# Shaping an antibody Fv against a Planctomycetaceae nucleoid-associated protein

The starting design is an antibody Fv set against a largely helical, hydrophobic face of a nucleoid-associated protein from Planctomycetaceae. Every structure here is modelled, and every effect on binding is a computed judgment of the interface, with nothing measured.

Target: MFGQMAGLAANLWSMRSQMGEMAAKFQRLQTDLANLRFSATSGPVQVEVNGLLHMTNCEVQPGYREVDIARCTIEATNEAMKQAQAAAAKETQSALGDLSMLQGLLGGKLPSP

Starting design: VH: EVQLVQSGAEVKKPGESLKISCKGSGYNYVLQFVHWVRQAPGQRLEWMGSILVVVGLPAYNQKFKDRFVFSLDTSVSTAYLQISSLKAEDTAVYYCARVHQNIDIYWGQGTTVTVSS VL: DIQMTQSPSSVSASVGDRVTITCSASQGIENWLNWYQQKPGKAPKLLIYHASSLQSGVPSRFSGSGSGTDFTLTISSLQPEDFATYYCQYGFYFFGTFGGGTKLEIK

H: and L: mark the binder's heavy and light chains, and residues without a prefix belong to the target. Numbering runs sequentially along each chain.

The light chain lays aromatic side chains over M19, M22, A23 and F26. CDR-H1 continues along F26, L29, Q30 and L33 to the loop carrying L52, while CDR-H2 rests on A88, A89 and T92. Both chains reach L106. Each variant is built on, and compared with, the best design so far, called the baseline.

## CDR-H1 and the target loop at L52

Q: H:N28 only grazes L52, while H:V30 sits against L33 and L52. What is the predicted effect of H:N28→I/H:V30→I on affinity?

A: Predicted affinity increases, and this becomes the baseline. The pose shifts, and H:I30 nestles among L52, L53, Q85 and A88, while H:I28 finds no lasting partner. H:Y29 gains a hydrogen bond to Q30 and L:F95 meets L106, though L:Y90 leaves M19 and L:F94 leaves F26. Isoleucine's extra carbon may fill the hollow beside the loop, but this pair cannot separate the two edits.

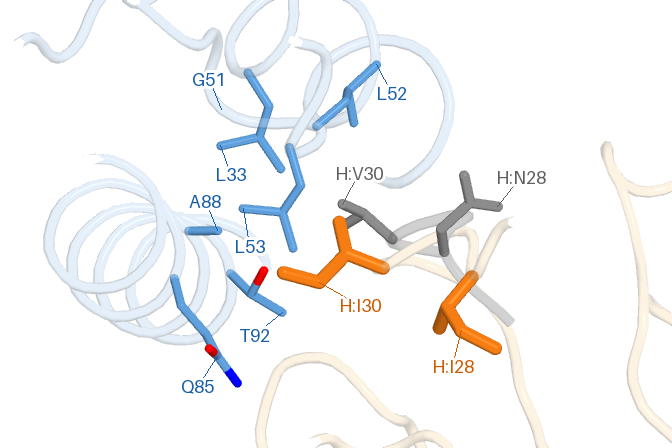
H:N28→I/H:V30→I near target L33, L52, L53, Q85 and A88, with old side chains gray, new ones orange and target residues blue. In every panel, a dashed line is a polar contact in that particular model; the text follows the consensus of the predictions, so the two can differ.

Q: H:Y27 lies against H54 and hydrogen-bonds to both it and the L52 backbone, and H:Y29 bonds to Q30. Before ordering H:Y27→I/H:Y29→L, should we expect it to hurt binding?

A: No, it is predicted to be essentially neutral, so the baseline stays. Neither new residue holds a contact, but in the shifted pose H:L52 and L:F94 reach F26, and L:F95 reaches M22. That packing may offset the lost hydrogen bonds.

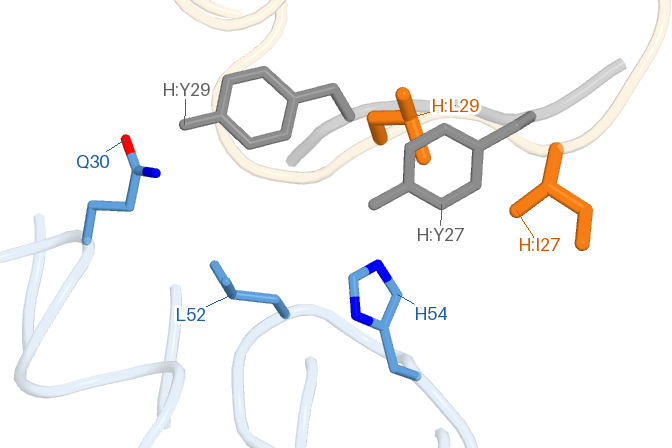
H:Y27→I/H:Y29→L with target Q30, L52 and H54.

Q: H:I30 occupies its hollow by L52 and L53, and H:F33 covers F26 and L106. Does H:I30→V/H:F33→P outperform the baseline in predicted binding?

A: No, it underperforms badly, and the model cannot place it reliably. Proline removes a broad aromatic surface and constrains the backbone. The starting design held a pose with valine at H:30, which casts suspicion on the proline without isolating it.

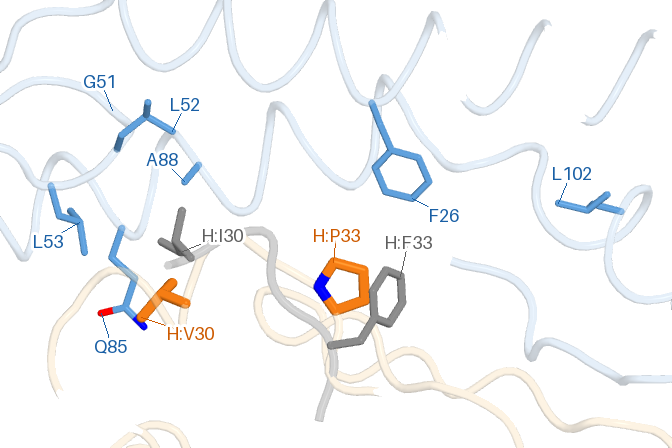
H:I30→V/H:F33→P with target F26, L52, L53, Q85, A88 and L102.

Q: Take the same two residues, with the same contacts. Does H:I30→L/H:F33→M improve predicted binding?

A: No, it makes it far worse, again without a dependable pose. Both replacements are hydrophobic, but leucine branches differently from isoleucine, and methionine lacks a flat, rigid ring. Shape probably matters at one or both sites.

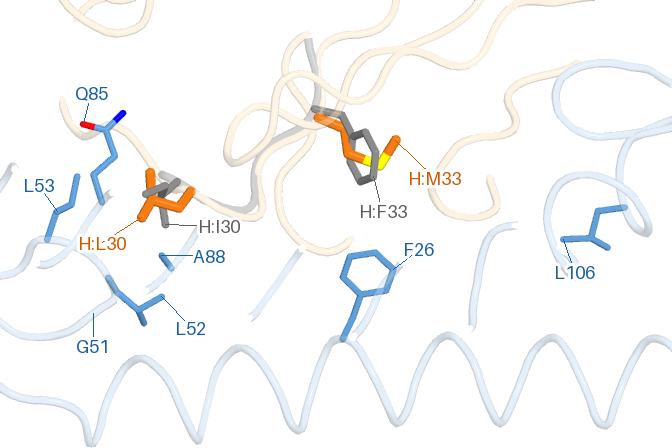
H:I30→L/H:F33→M with target F26, L52, L53, Q85, A88 and L106.

Q: H:Y27 still holds H54 and the L52 backbone. What is the modelled verdict on H:Y27→R: tighter, looser or the same?

A: Tighter, by prediction, and the edit is carried forward. Arginine only brushes H54, and H:Y29 loses its bond to Q30. However, the Fv resettles with H:L52 on F26 and H:L57 on P111. A flexible side chain at this edge may permit better seating elsewhere, since its own contacts do not explain the gain.

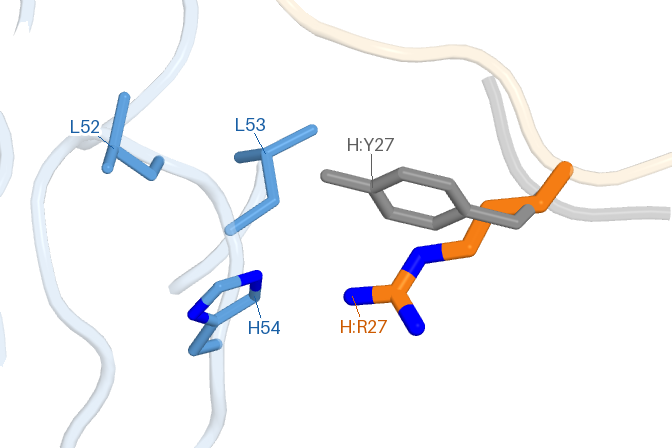
H:Y27→R with target L52, L53 and H54.

## The hydrophobic surface from M19 to A88

Q: L:Y93, in CDR-L3, spans M22, A23 and F26. If L:Y93→F were made, would predicted binding suffer?

A: Yes, it would, and tyrosine stays. Phenylalanine touches the same residues, but the pose moves and H:L57 loses P111. Framework H:W47 gains L106 and G107, and L:I2 forms a backbone hydrogen bond with G108, evidently without compensating. The local contacts do not reveal why the hydroxyl matters.

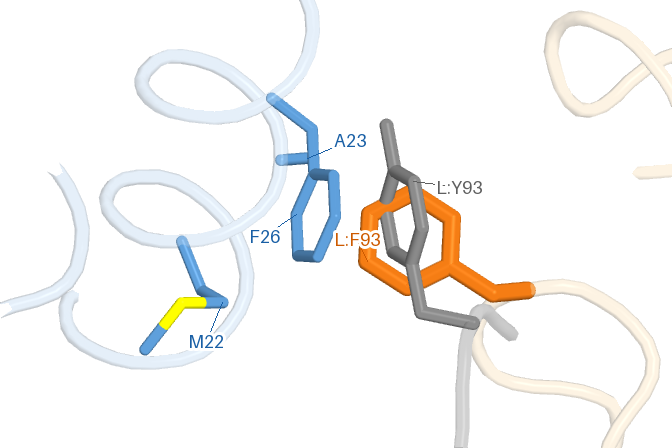
L:Y93→F with target M22, A23 and F26.

Q: H:L52, in CDR-H2, leans on F26. How does H:L52→Y affect computed affinity?

A: Computed affinity decreases sharply, and no trustworthy pose emerges. F26 is already flanked by binder rings, so a larger side chain with a polar tip may have no room.

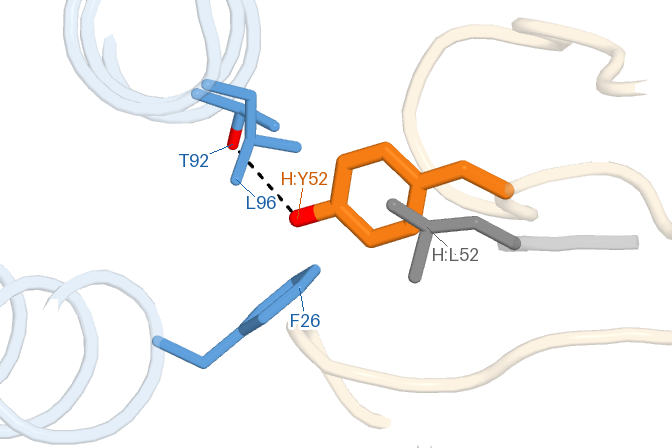
H:L52→Y with target F26, T92 and L96.

Q: H:I30 touches L52, L53, Q85 and A88. Before H:I30→V goes on the order sheet, is it expected to hurt binding?

A: Yes, predicted binding suffers, and isoleucine stays. Valine keeps L52 and L53 but falls short of Q85 and A88. This single edit suggests that the extra carbon helps bridge loop and helix. The loss is milder than with H:I30→V/H:F33→P, further implicating that proline.

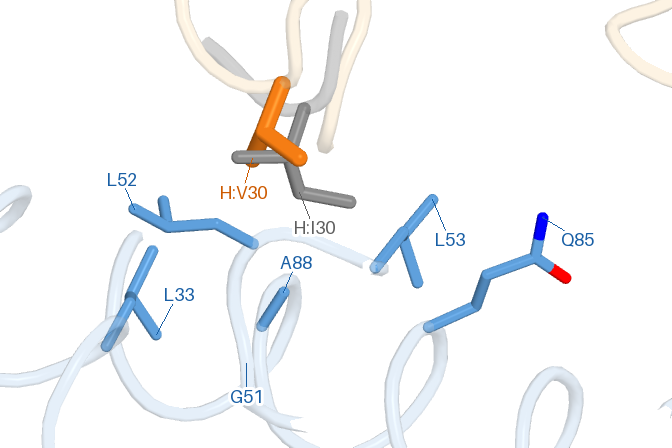
H:I30→V with target L33, L52, L53, Q85 and A88.

Q: L:Q27, in CDR-L1, skims M15, and L:Y93 covers M22, A23 and F26. Is L:Q27→V/L:Y93→F predicted to outperform the baseline?

A: No, it underperforms. Valine merely grazes L12, phenylalanine lets go of M22, and the shifted pose parts H:L57 from P111. L:Y93→F is unfavorable alone, so it could account for this result.

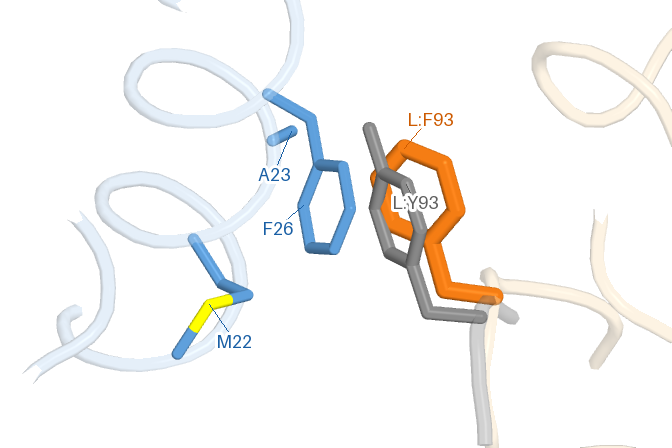
The L:Y93→F edit with target M22, A23 and F26.

Q: L:F92 rests on M19 and A23, beside L:Y93 on M22, A23 and F26. Does L:F92→M/L:Y93→F improve modelled binding?

A: No, modelled binding is worse. Methionine keeps M19 and A23, but L:F93 misses M22. As the pose moves, H:W47 reaches L106 and H:L57 trades P111 for L102. Every variant carrying L:Y93→F has lost the P111 contact, hinting that tyrosine influences how the whole Fv sits.

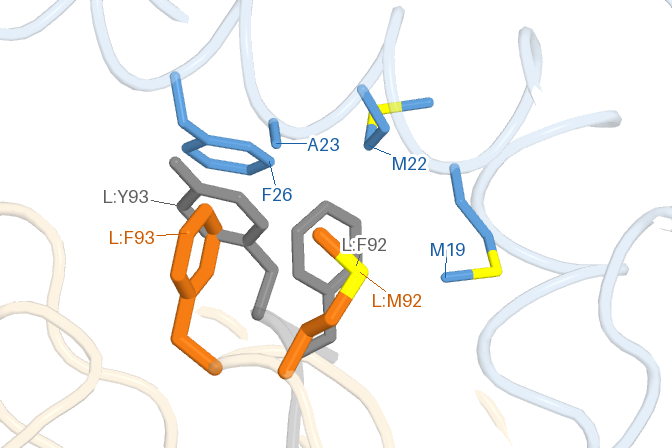
L:F92→M/L:Y93→F with target M19, M22, A23 and F26.

Q: With H:I30 between L52, L53, Q85 and A88, and L:F92 on M19 and A23, is H:I30→R/L:F92→Y predicted to bind more tightly, more loosely or the same?

A: Far more loosely, in the prediction, with no reliable pose. Arginine brings a charge to a mostly nonpolar hollow, and tyrosine brings a hydroxyl to a nonpolar patch. Either could be responsible.

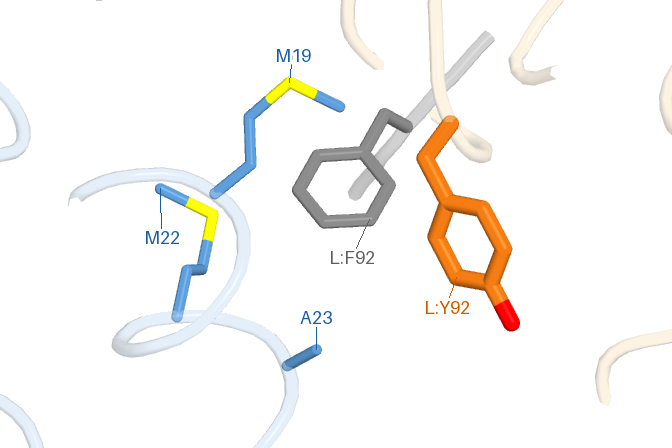
The L:F92→Y edit, laid onto the baseline's pose, with target M19, M22 and A23.

## The flanks at R16, T92 and H54

Q: H:V55 sits on A89 and T92. L:E30, initially bonded to S17, now has no consistent partner. Would H:V55→L/L:E30→L weaken predicted binding?

A: No, predicted binding actually improves, and both edits join the baseline. H:L55 extends to Q93, and L:L30 lies against R16 and M19. In the adjusted pose H:R27 settles on H54 and L:W32 on M19, while H:I30 releases A88 and L:F92 releases A23. Both leucines plausibly add nonpolar coverage, as even R16 has a hydrocarbon stem, but neither is tested alone.

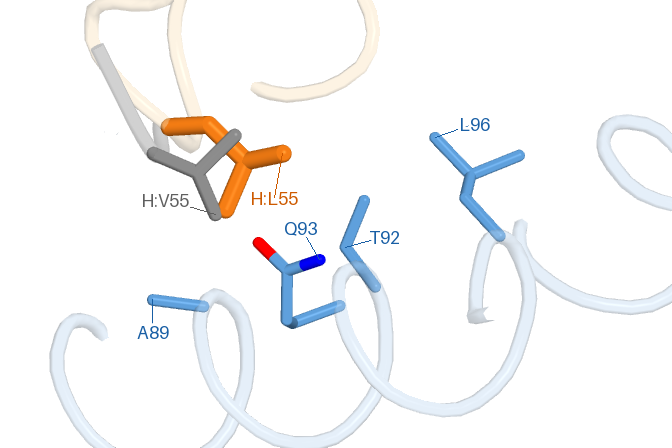
The H:V55→L edit with target A89, T92, Q93 and L96.

Q: H:R27 now lies against H54 and hydrogen-bonds to it, while H:F33 contacts F26. What does H:R27→L/H:F33→R do to predicted affinity?

A: It decreases greatly, and the model finds no convincing pose. Leucine cannot make the side-chain hydrogen bond, and arginine puts a charge beside F26. Every variant replacing H:F33 has lost its pose, though always with a second edit present.

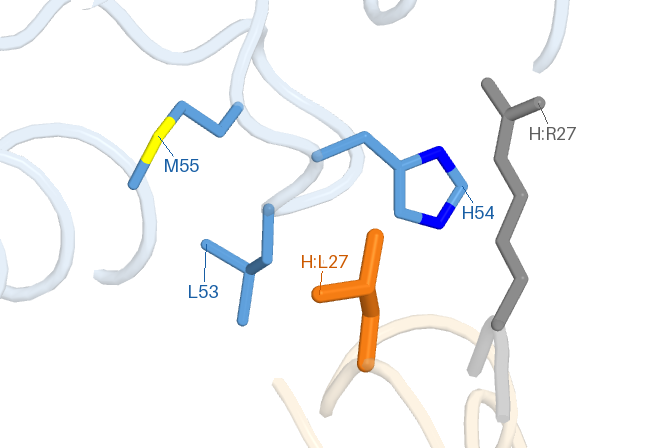
The H:R27→L edit, laid onto the baseline's pose, with target L53, H54 and M55.

Q: H:R27 holds H54, and H:Q101, in CDR-H3, makes only glancing contact with Q30. Should we expect H:R27→N/H:Q101→L to hurt binding if we order it?

A: No, the prediction is essentially neutral, and the baseline stands. The shorter asparagine loses H54, while leucine packs against Q30. The changes may cancel, or both may matter little.

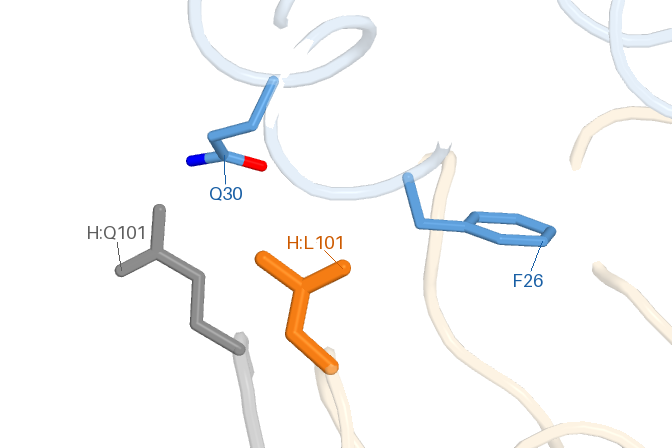
The H:Q101→L edit with target F26 and Q30.

## Side chains within CDR-H1 and CDR-L3

Q: H:Y29 now rests against H54. Does H:Y29→L outperform the baseline in the model?

A: No, its predicted binding is weaker. Leucine keeps no regular contact, and the pose shifts, pulling L:Y93 off M22. H:W47 gains L106, L:Q27 gains L110 and L:L30 gains M15, to no net benefit. The ring may help steady this pose, but the same edit was tolerated alongside H:Y27→I, so its value seems to depend on context.

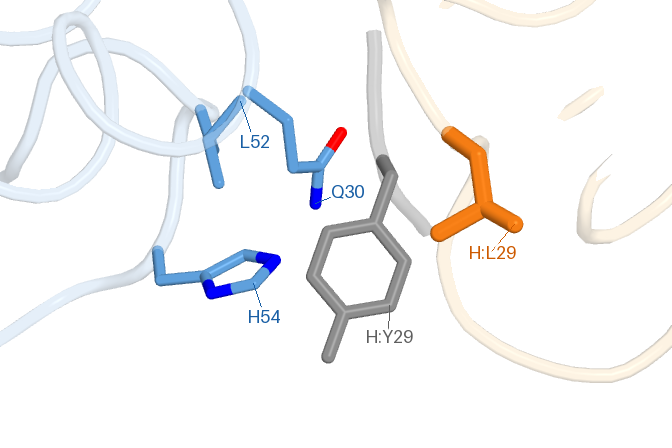
H:Y29→L with target Q30, L52 and H54.

Q: L:F92 now lies across M19 and M22. Does L:F92→M improve computed binding?

A: No, computed binding worsens. Methionine retains only M19, although the shifted pose brings H:A59 to L106. A broad ring probably covers this methionine-rich surface better than a thin, flexible chain.

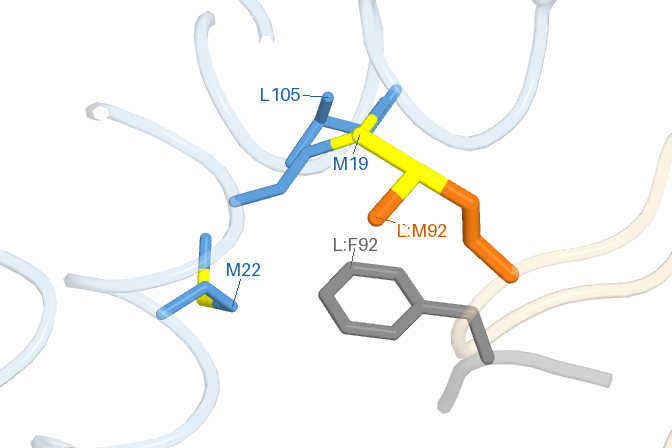
L:F92→M with target M19, M22 and L105.

Q: H:Q32 has no persistent contact with the target. What is the predicted verdict on H:Q32→A: tighter, looser or the same?

A: Tighter, in the model, and the edit is kept. Alanine makes no steady contact either, but H:H100 in CDR-H3 gains a hydrogen bond to Q30. The effect looks indirect, with the smaller side chain perhaps letting neighboring loops settle.

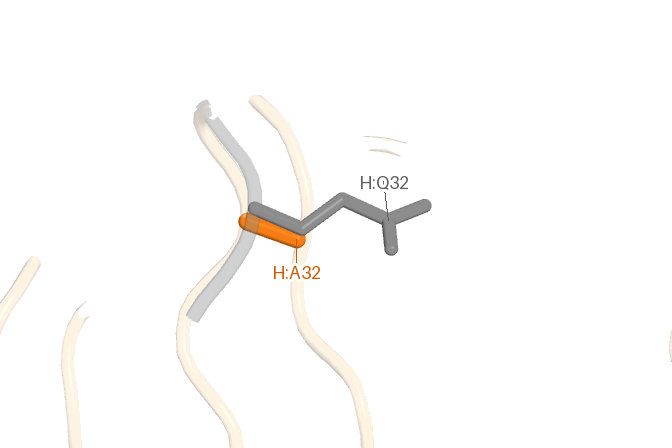
H:Q32→A, with no target residue close enough to be drawn.

## The interface as a whole

The best design combines H:Y27→R/H:N28→I/H:V30→I/H:Q32→A/H:V55→L/L:E30→L. Its modelled interface is confident, and its predicted binding is far better than that of the start.

Final design: VH: EVQLVQSGAEVKKPGESLKISCKGSGRIYILAFVHWVRQAPGQRLEWMGSILVVLGLPAYNQKFKDRFVFSLDTSVSTAYLQISSLKAEDTAVYYCARVHQNIDIYWGQGTTVTVSS VL: DIQMTQSPSSVSASVGDRVTITCSASQGILNWLNWYQQKPGKAPKLLIYHASSLQSGVPSRFSGSGSGTDFTLTISSLQPEDFATYYCQYGFYFFGTFGGGTKLEIK

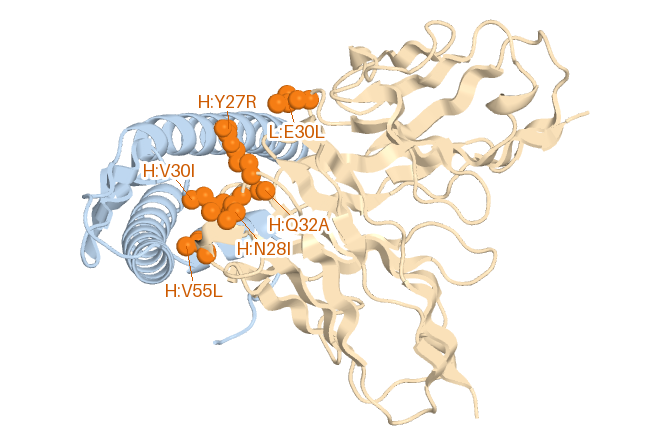
The final complex, with the target pale blue, the binder pale orange and side chains that differ from the start as orange spheres.

The predictions favor closely fitted hydrophobic coverage of the helix from M19 to L33. Around F26, they prefer phenylalanine at H:33, leucine at H:52 and tyrosine at L:93. The methionines M19 and M22 suit phenylalanine at L:92, with L:W32 and L:L30 also covering M19. H:L31 lines L29, Q30 and L33.

Beyond that helix, the models favor isoleucine at H:30 against L52 and L53, and aliphatic side chains at H:54 and H:55 along A88, A89 and T92. L:F95 covers L106, and H:P58 meets P111. Hydrogen bonds join H:R27 to H54, H:H100 to Q30 and framework H:T74 to Q85. A small residue is favored at H:32, and tyrosine at H:29 in the later pose.

The predictions argue against shortening H:I30, enlarging H:L52 to tyrosine, removing the hydroxyl of L:Y93 or giving up the ring of L:F92. On evidence from paired edits only, they also discourage replacing H:F33 or placing a charge at H:30.